Shaping a minibinder against a DjlA-like domain

The target was a co-chaperone DjlA N-terminal domain-containing protein from Crocinitomicaceae, and the sequence used may represent just one domain of it.

Target sequence: MGTIAQIFESGERSAHKGLFNNLVMLARVDGEVAASEQNLLKRIAKRLALTDEQVKEIMDHPDSYPMVPPVSKEERFDRFIQFVEMVCIDGVIDPAEEKLTHKYGLALGFTEDVHEIEVKVIDLLKAGKSRSEILEEMM

The site combined hydrophobic side chains on the target's helices with a neighbouring proline-rich loop, and had charged residues around its rim. A minibinder of 92 residues faced it with helices 3 and 4.

Starting binder: DNEAVRIIRKVIAAVKEEDPDYDKVESLLKQIKKLYEDDSKKSKKIREIVQQTLALVILLKEAQSNGAKFAEKFFINILIALAEKLLDLLQQ

In silico complex, binder last:
Amino acid sequence: MGTIAQIFESGERSAHKGLFNNLVMLARVDGEVAASEQNLLKRIAKRLALTDEQVKEIMDHPDSYPMVPPVSKEERFDRFIQFVEMVCIDGVIDPAEEKLTHKYGLALGFTEDVHEIEVKVIDLLKAGKSRSEILEEMM
Amino acid sequence: DNEAVRIIRKVIAAVKEEDPDYDKVESLLKQIKKLYEDDSKKSKKIREIVQQTLALVILLKEAQSNGAKFAEKFFINILIALAEKLLDLLQQ
């Protein structure tokens, strides 16, 4: 009877595992992952409601949850806004968060303007805008 | 569209080589972008996927430069998936 729970989980939890797997691999693009980046990934895993076992599985086997790339511009913006919202707790992004956010923007296909988009999303979050309001303004 | 299909197949072959030449891959992707500069919905979608693929090339260059073989392979597979989506679109 885990199949129905797994199907429901795969609609939401599978996306979280795939996102986390991508973030782990993005952090590894630069080689060894610094302690500050490891701590950031741990915080993100908590916000994605991943168990310690799921985190260990992905860290040990970093191709466990391949993420289907989104081709829709709206979906790419939505995922980026969701990520910035998750890491930008009080309107401040530290250097490790900025570095990972930039790489995630690249992975979603934002080449020339990742920083500009990030700044705009942060400003709108500080202004109290919802994710759907931010998405509408970015489209 | 035959030219764009040929170029995309070259991209896929190039990233499967033992030590890919990502400058070549980038150049090939930019050629596709130039073939579809009009404002049609199809051309806009093609350019969006090409831009998405070009962004992955940036990550792949970094991974290769840093010797991050697992990360490089992981993002090569994502690039191939995008290239295959582009082939499907071009062959309609």

Every structure and outcome here was a computer prediction, and none was measured. Each trial made one or more substitutions in the incumbent, the best design up to that point.

Trial 1 made p.Ala55Met in helix 3, where the alanine rested against the target's Gly109. Computed binding went down. Methionine kept that contact and reached the target's Thr111, but binder Ile58 lost target Leu106 and binder Lys85 lost target Val71. A glycine lets a helix come close, and the longer side chain may have disturbed that fit.

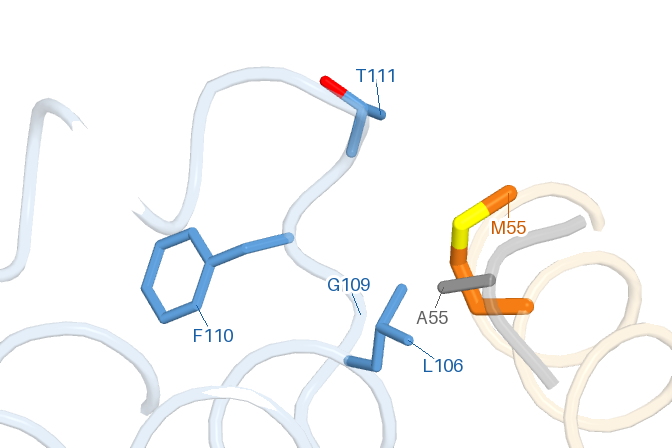
Position 55 in p.Ala55Met near target Gly109 and Thr111, with the old side chain gray, the new one orange and target residues blue. Each close-up shows one of several predicted models, with close polar atoms joined by dashes; the text follows the consensus of the predictions, so the two can differ.

Trial 2, p.Gln52Asn, shortened a helix 3 residue that hydrogen-bonded to the backbone of target Pro70 and lay against Gly109. Predicted binding was essentially unchanged, so the incumbent stayed. The binder shifted, and asparagine met the target's Leu106 and bonded to the backbone of Phe110, Thr111 and Glu112. The new bonds apparently offset what the move cost.

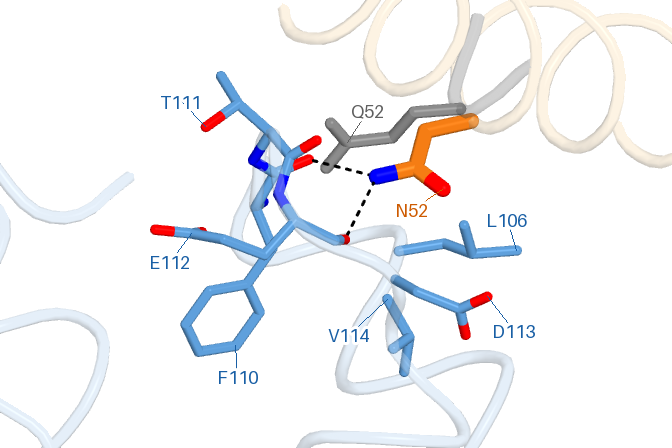
The p.Gln52Asn site with target Leu106, Phe110, Thr111 and Glu112, the old binder overlaid on the new pose.

In trial 3, p.Leu56Phe replaced a helix 3 leucine that only grazed the target's Ala107. The modelled interaction got weaker. The ring pressed against target Pro69 and Ala107, while binder Gln52 left Gly109 and binder Lys85 left Val71. The extra bulk seemed to come at the expense of other contacts.

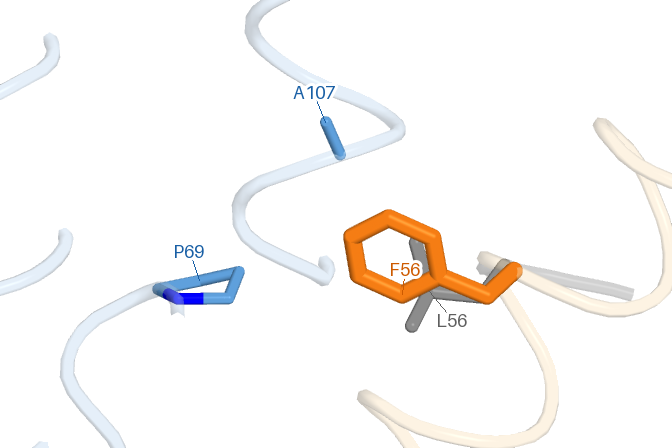
The p.Leu56Phe substitution beside target Pro69 and Ala107.

Trial 4 combined p.Gln51Ile/p.Ala68Asp. Gln51, in helix 3, brushed the target's Gly109 and Thr111, and Ala68, in the loop after that helix, sat on target Val29. Computed binding fell sharply. Aspartate formed a salt bridge with target Arg28 but gave up Val29, isoleucine only skimmed Gly109, and binder residues 52 and 55 lost their hold on that glycine. Either substitution could have been responsible.

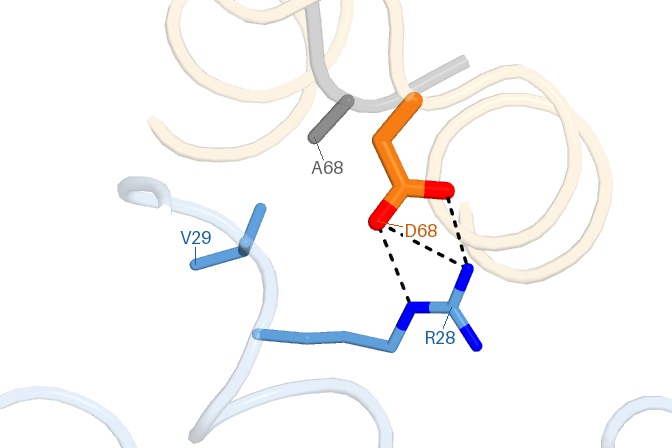
The p.Ala68Asp substitution with target Arg28 and Val29.

Trial 5 tested p.Leu59Ser/p.Asn66Leu, both in helix 3. Leu59 nestled among the target's Leu26, Lys103, Leu106 and Ala107, while Asn66 bonded to the backbone of target Val29 and touched Asp30. Predicted binding was greatly reduced. The binder took a different pose, with serine faintly touching the target's Pro69 to Val71 and leucine just reaching Arg76. Removing a hydrophobic anchor and a hydrogen bond together probably unseated it, though their shares could not be separated.

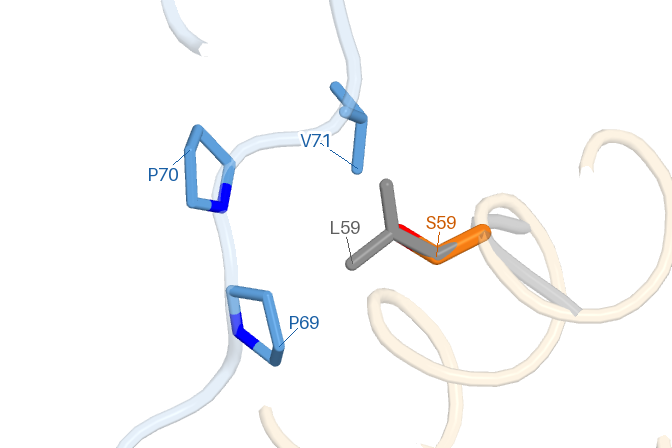
The p.Leu59Ser site with target Pro69, Pro70 and Val71, the old binder overlaid on the new pose.

Trial 6 introduced p.Phe70Gln in helix 4, where the ring made only glancing contact with target Met25. Computed binding went up, and this variant became the incumbent. Glutamine hydrogen-bonded to the target's Arg28, and binder Glu62 settled against target Val29. A neutral polar group likely suited this edge better than an underused aromatic ring.

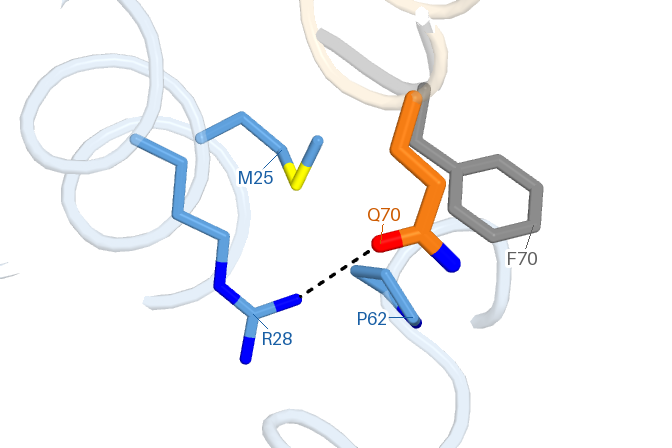
The p.Phe70Gln substitution among target Met25, Arg28 and Pro62.

Trial 7 added a hydroxyl to helix 4 with p.Phe74Tyr. The phenylalanine lay against the target's Asn21, Asn22, Met25 and Pro66. The modelled interaction held about steady, and the substitution was not kept. Tyrosine bonded to Asn22 but no longer leaned on Asn21, which may have been an even trade.

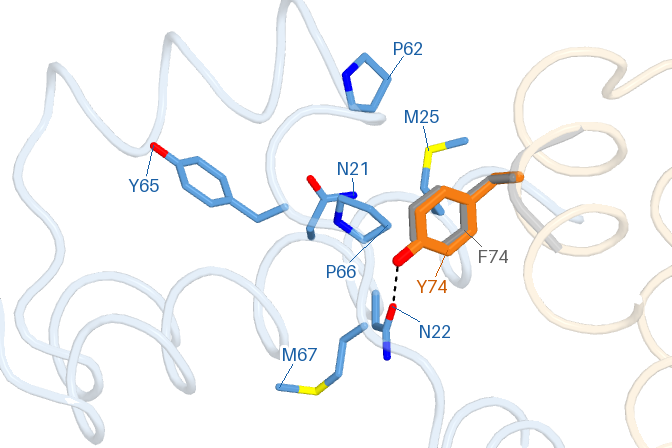
The p.Phe74Tyr substitution with target Asn21, Asn22, Met25 and Pro66.

Trial 8 changed neighbours in helix 3, p.Gln51Leu/p.Gln52Glu. In the incumbent, Gln51 bonded to target Thr111, and Gln52 bonded to the backbone of target Pro70 while touching Val71, Arg76 and Gly109. Computed binding dropped steeply. Leucine found no lasting partner, and glutamate only met the target's Pro69. Neither new side chain could ordinarily donate a hydrogen bond, a plausible cause for the pair as a whole.

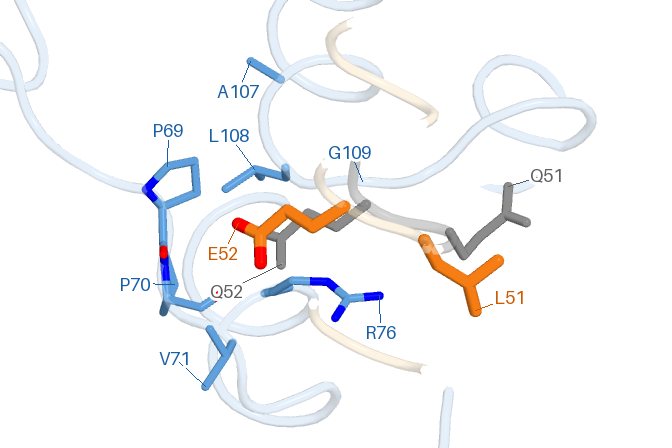
The p.Gln51Leu/p.Gln52Glu pair near target Pro69, Pro70, Val71 and Gly109.

Trial 9, p.Ile78Ala, trimmed a helix 4 residue that rested on the target's Pro69. Predicted binding was improved, giving a new incumbent. Alanine kept Pro69 and gained target Met67, as did binder Phe74, although binder Glu48 lost a salt bridge to target Arg76. Isoleucine, which branches close to the backbone, may have hindered the helix from settling against the loop.

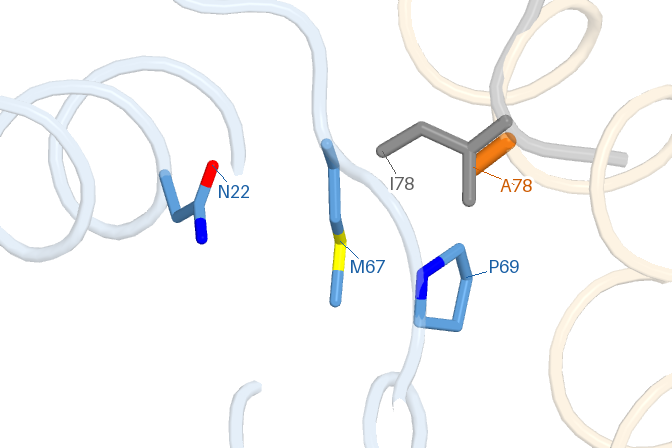
The p.Ile78Ala substitution beside target Met67 and Pro69.

In trial 10, p.Ala63Met lengthened a helix 3 residue that scarcely reached target Val29. The modelled interaction got much weaker. Methionine made firm contact with Val29, but binder Ala71 and Phe75 lost that valine, and binder Leu59 lost target Leu26. The newcomer appeared to crowd out residues already serving this patch.

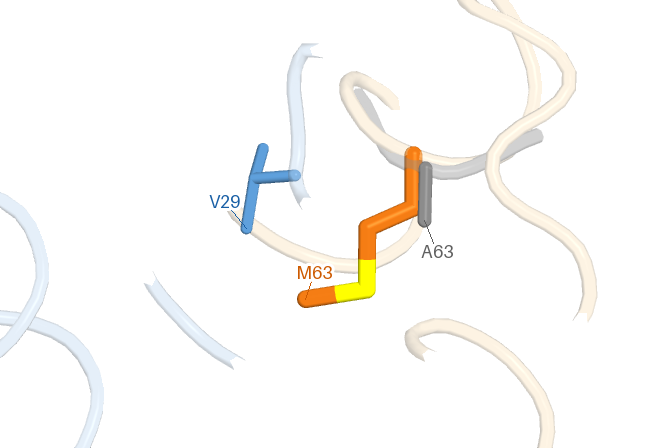
The p.Ala63Met substitution next to target Val29.

Trial 11 made p.Gln70Glu in helix 4, where glutamine bonded to target Arg28 and touched Met25 and Pro62. Computed binding went far down. No reliable pose emerged, so there were no contacts to explain the loss. An acid beside arginine might have looked attractive, but charged groups are costly to strip of water, and that may have mattered here.

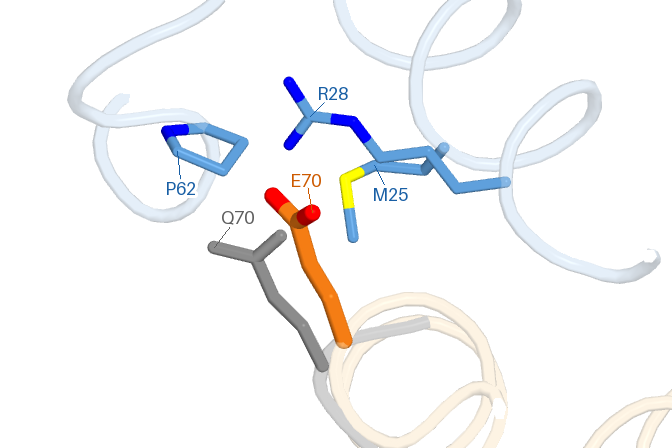
The p.Gln70Glu variant overlaid on the earlier design's pose, with target Met25, Arg28 and Pro62.

Trial 12 paired p.Ile49Leu/p.Ala78Met. Ile49, in helix 3, touched target Val71, and Ala78 touched target Met67 and Pro69. Predicted binding was about the same, and the incumbent remained. Leucine kept Val71 and methionine kept Pro69; binder residues 74 and 78 lost Met67, while binder Ala81 gained target Val68. Position 78 thus seemed able to hold a larger, flexible side chain, at least in this pairing.

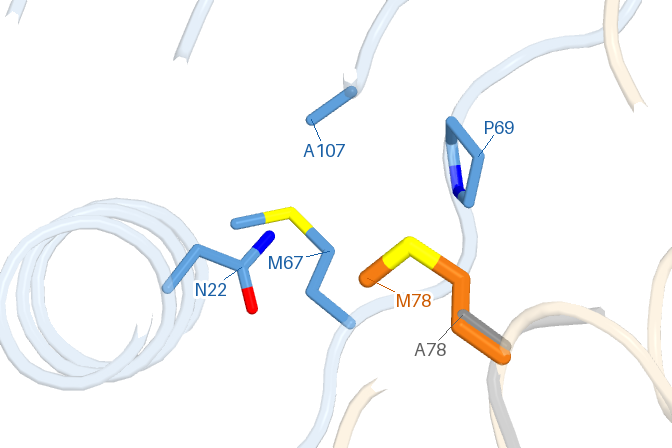
The p.Ala78Met substitution near target Met67 and Pro69.

Trial 13 tested p.Ile49Met/p.Phe74Tyr. Ile49 still met target Val71, and Phe74 now lay against target Met25, Pro66 and Met67. The modelled interaction got stronger, and both substitutions were carried forward. Methionine retained Val71. Tyrosine kept the ring's contacts, added the target's Asn21 and Asn22, and bonded to the Asn22 side chain and the backbone of Asn22 and Tyr65. Since tyrosine had made little difference in trial 7, the gain could have come from Met49, from a better seat beside Ala78, or from both.

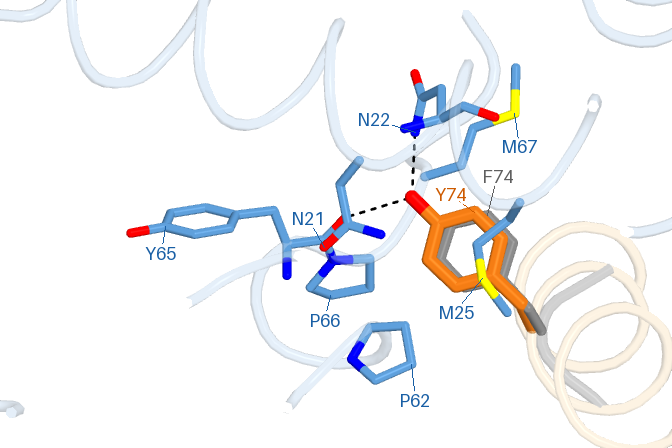
The p.Phe74Tyr substitution with target Asn22, Met25, Tyr65, Pro66 and Met67.

Trial 14, p.Glu48Asp, shortened a helix 3 acid that lay just within reach of the target's Lys73 and Arg76. Computed binding hardly moved, leaving the incumbent in place. Aspartate formed salt bridges with both, while binder Leu56 lost target Ala107. Salt bridges at a rim compete with water, which may be why they brought no net gain.

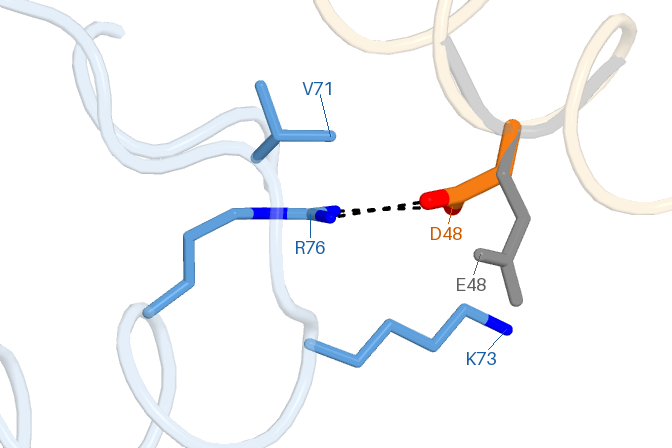
The p.Glu48Asp substitution with target Lys73 and Arg76.

Trial 15 introduced p.Leu54Tyr/p.Ala81Tyr. Leu54, in helix 3, had no consistent target contact, and Ala81, in helix 4, brushed target Pro69. Predicted binding stayed roughly level, and neither was kept. Tyr54 reached the target's Thr111, and Tyr81 lay on target Val68 and Pro69. These added contacts were perhaps too peripheral to count for much.

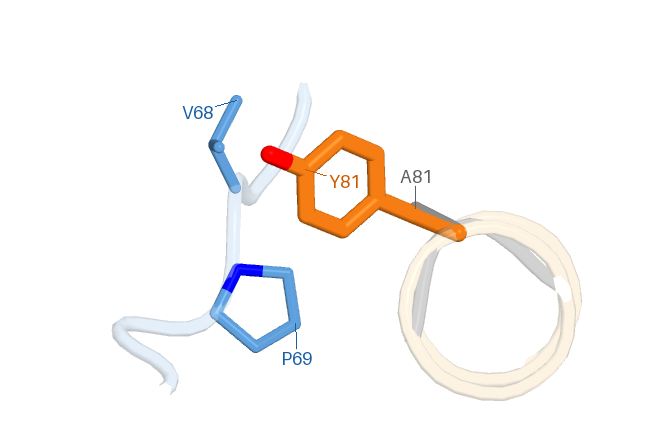
The p.Ala81Tyr substitution beside target Val68 and Pro69.

Trial 16 made p.Ala63Glu, replacing the alanine that lightly touched target Val29. Computed binding went down markedly. Glutamate formed a salt bridge with target Lys103, but binder Asn66 lost its bond to the Val29 backbone and binder Met49 lost target Val71. Taken with the methionine result, this suggested too little room for a long side chain, charged or not.

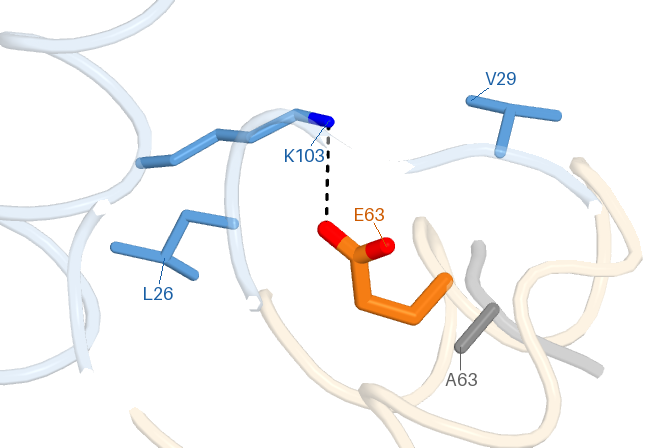
The p.Ala63Glu substitution among target Leu26, Val29 and Lys103.

Trial 17 combined p.Lys10Ala/p.Glu48Asp. Lys10, in helix 1, had no regular contact with the target, and Glu48 was marginally in touch with target Lys73 and Arg76. The modelled interaction was much as before, and the pair was not adopted. Ala10 also stayed clear of the target, and Asp48 repeated the salt bridges of trial 14, consistent with a neutral change away from the interface.

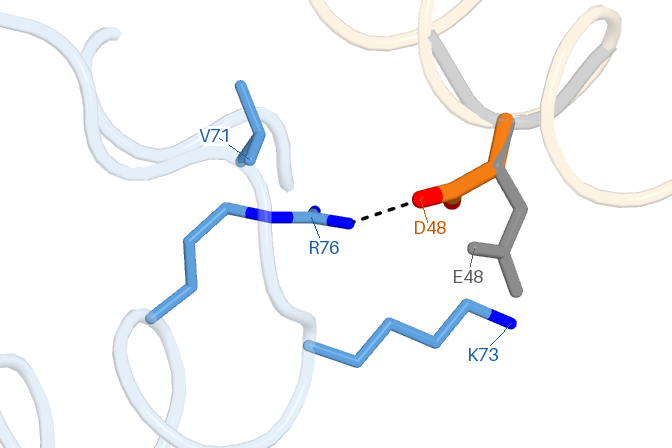
The p.Glu48Asp substitution with target Val71, Lys73 and Arg76.

The best design overall came from trial 13 and carried p.Ile49Met/p.Phe70Gln/p.Phe74Tyr/p.Ile78Ala. Its predicted binding was far better than that of the starting design, and its interface was modelled with confidence.

Final binder: DNEAVRIIRKVIAAVKEEDPDYDKVESLLKQIKKLYEDDSKKSKKIREMVQQTLALVILLKEAQSNGAKQAEKYFINALIALAEKLLDLLQQ

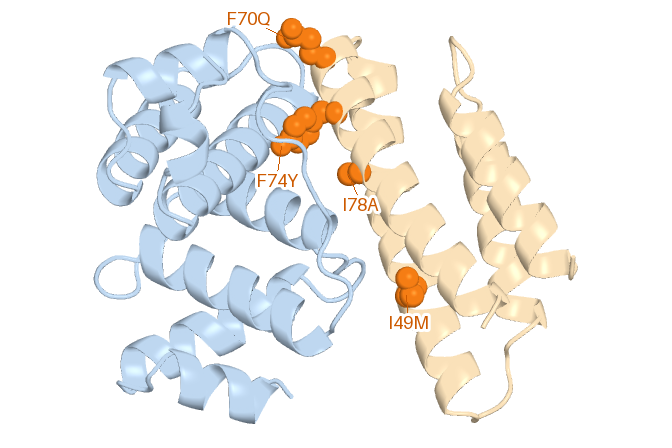
The whole final complex, with the target pale blue, the binder pale orange and side chains that differ from the start as orange spheres.

The predictions favored a hydrophobic centre, with binder Leu59 and Phe75 covering the patch around target Leu26, Ile58 on target Leu106, and an aromatic residue at 74 against target Met25. Alanine suited binder positions 55 and 63, facing target Gly109 and Val29, and did better than isoleucine at 78, against the proline-rich loop. Tyr74 and Met49, the latter on target Val71, earned their place as a pair.

Around that centre, the favored design used neutral amides: Gln70 for target Arg28, Gln51 for Thr111, and Gln52 and Asn66 for the target's backbone. Of these, only position 70 showed a clear preference in single substitutions. The predictions argued against long side chains at binder positions 55 and 63, an aromatic ring at 56, glutamate at 70, and giving up Leu59 with Asn66 or both glutamines at 51 and 52. They also gave little reason to chase salt bridges, since no variant that placed a new acid against a basic target residue improved computed binding.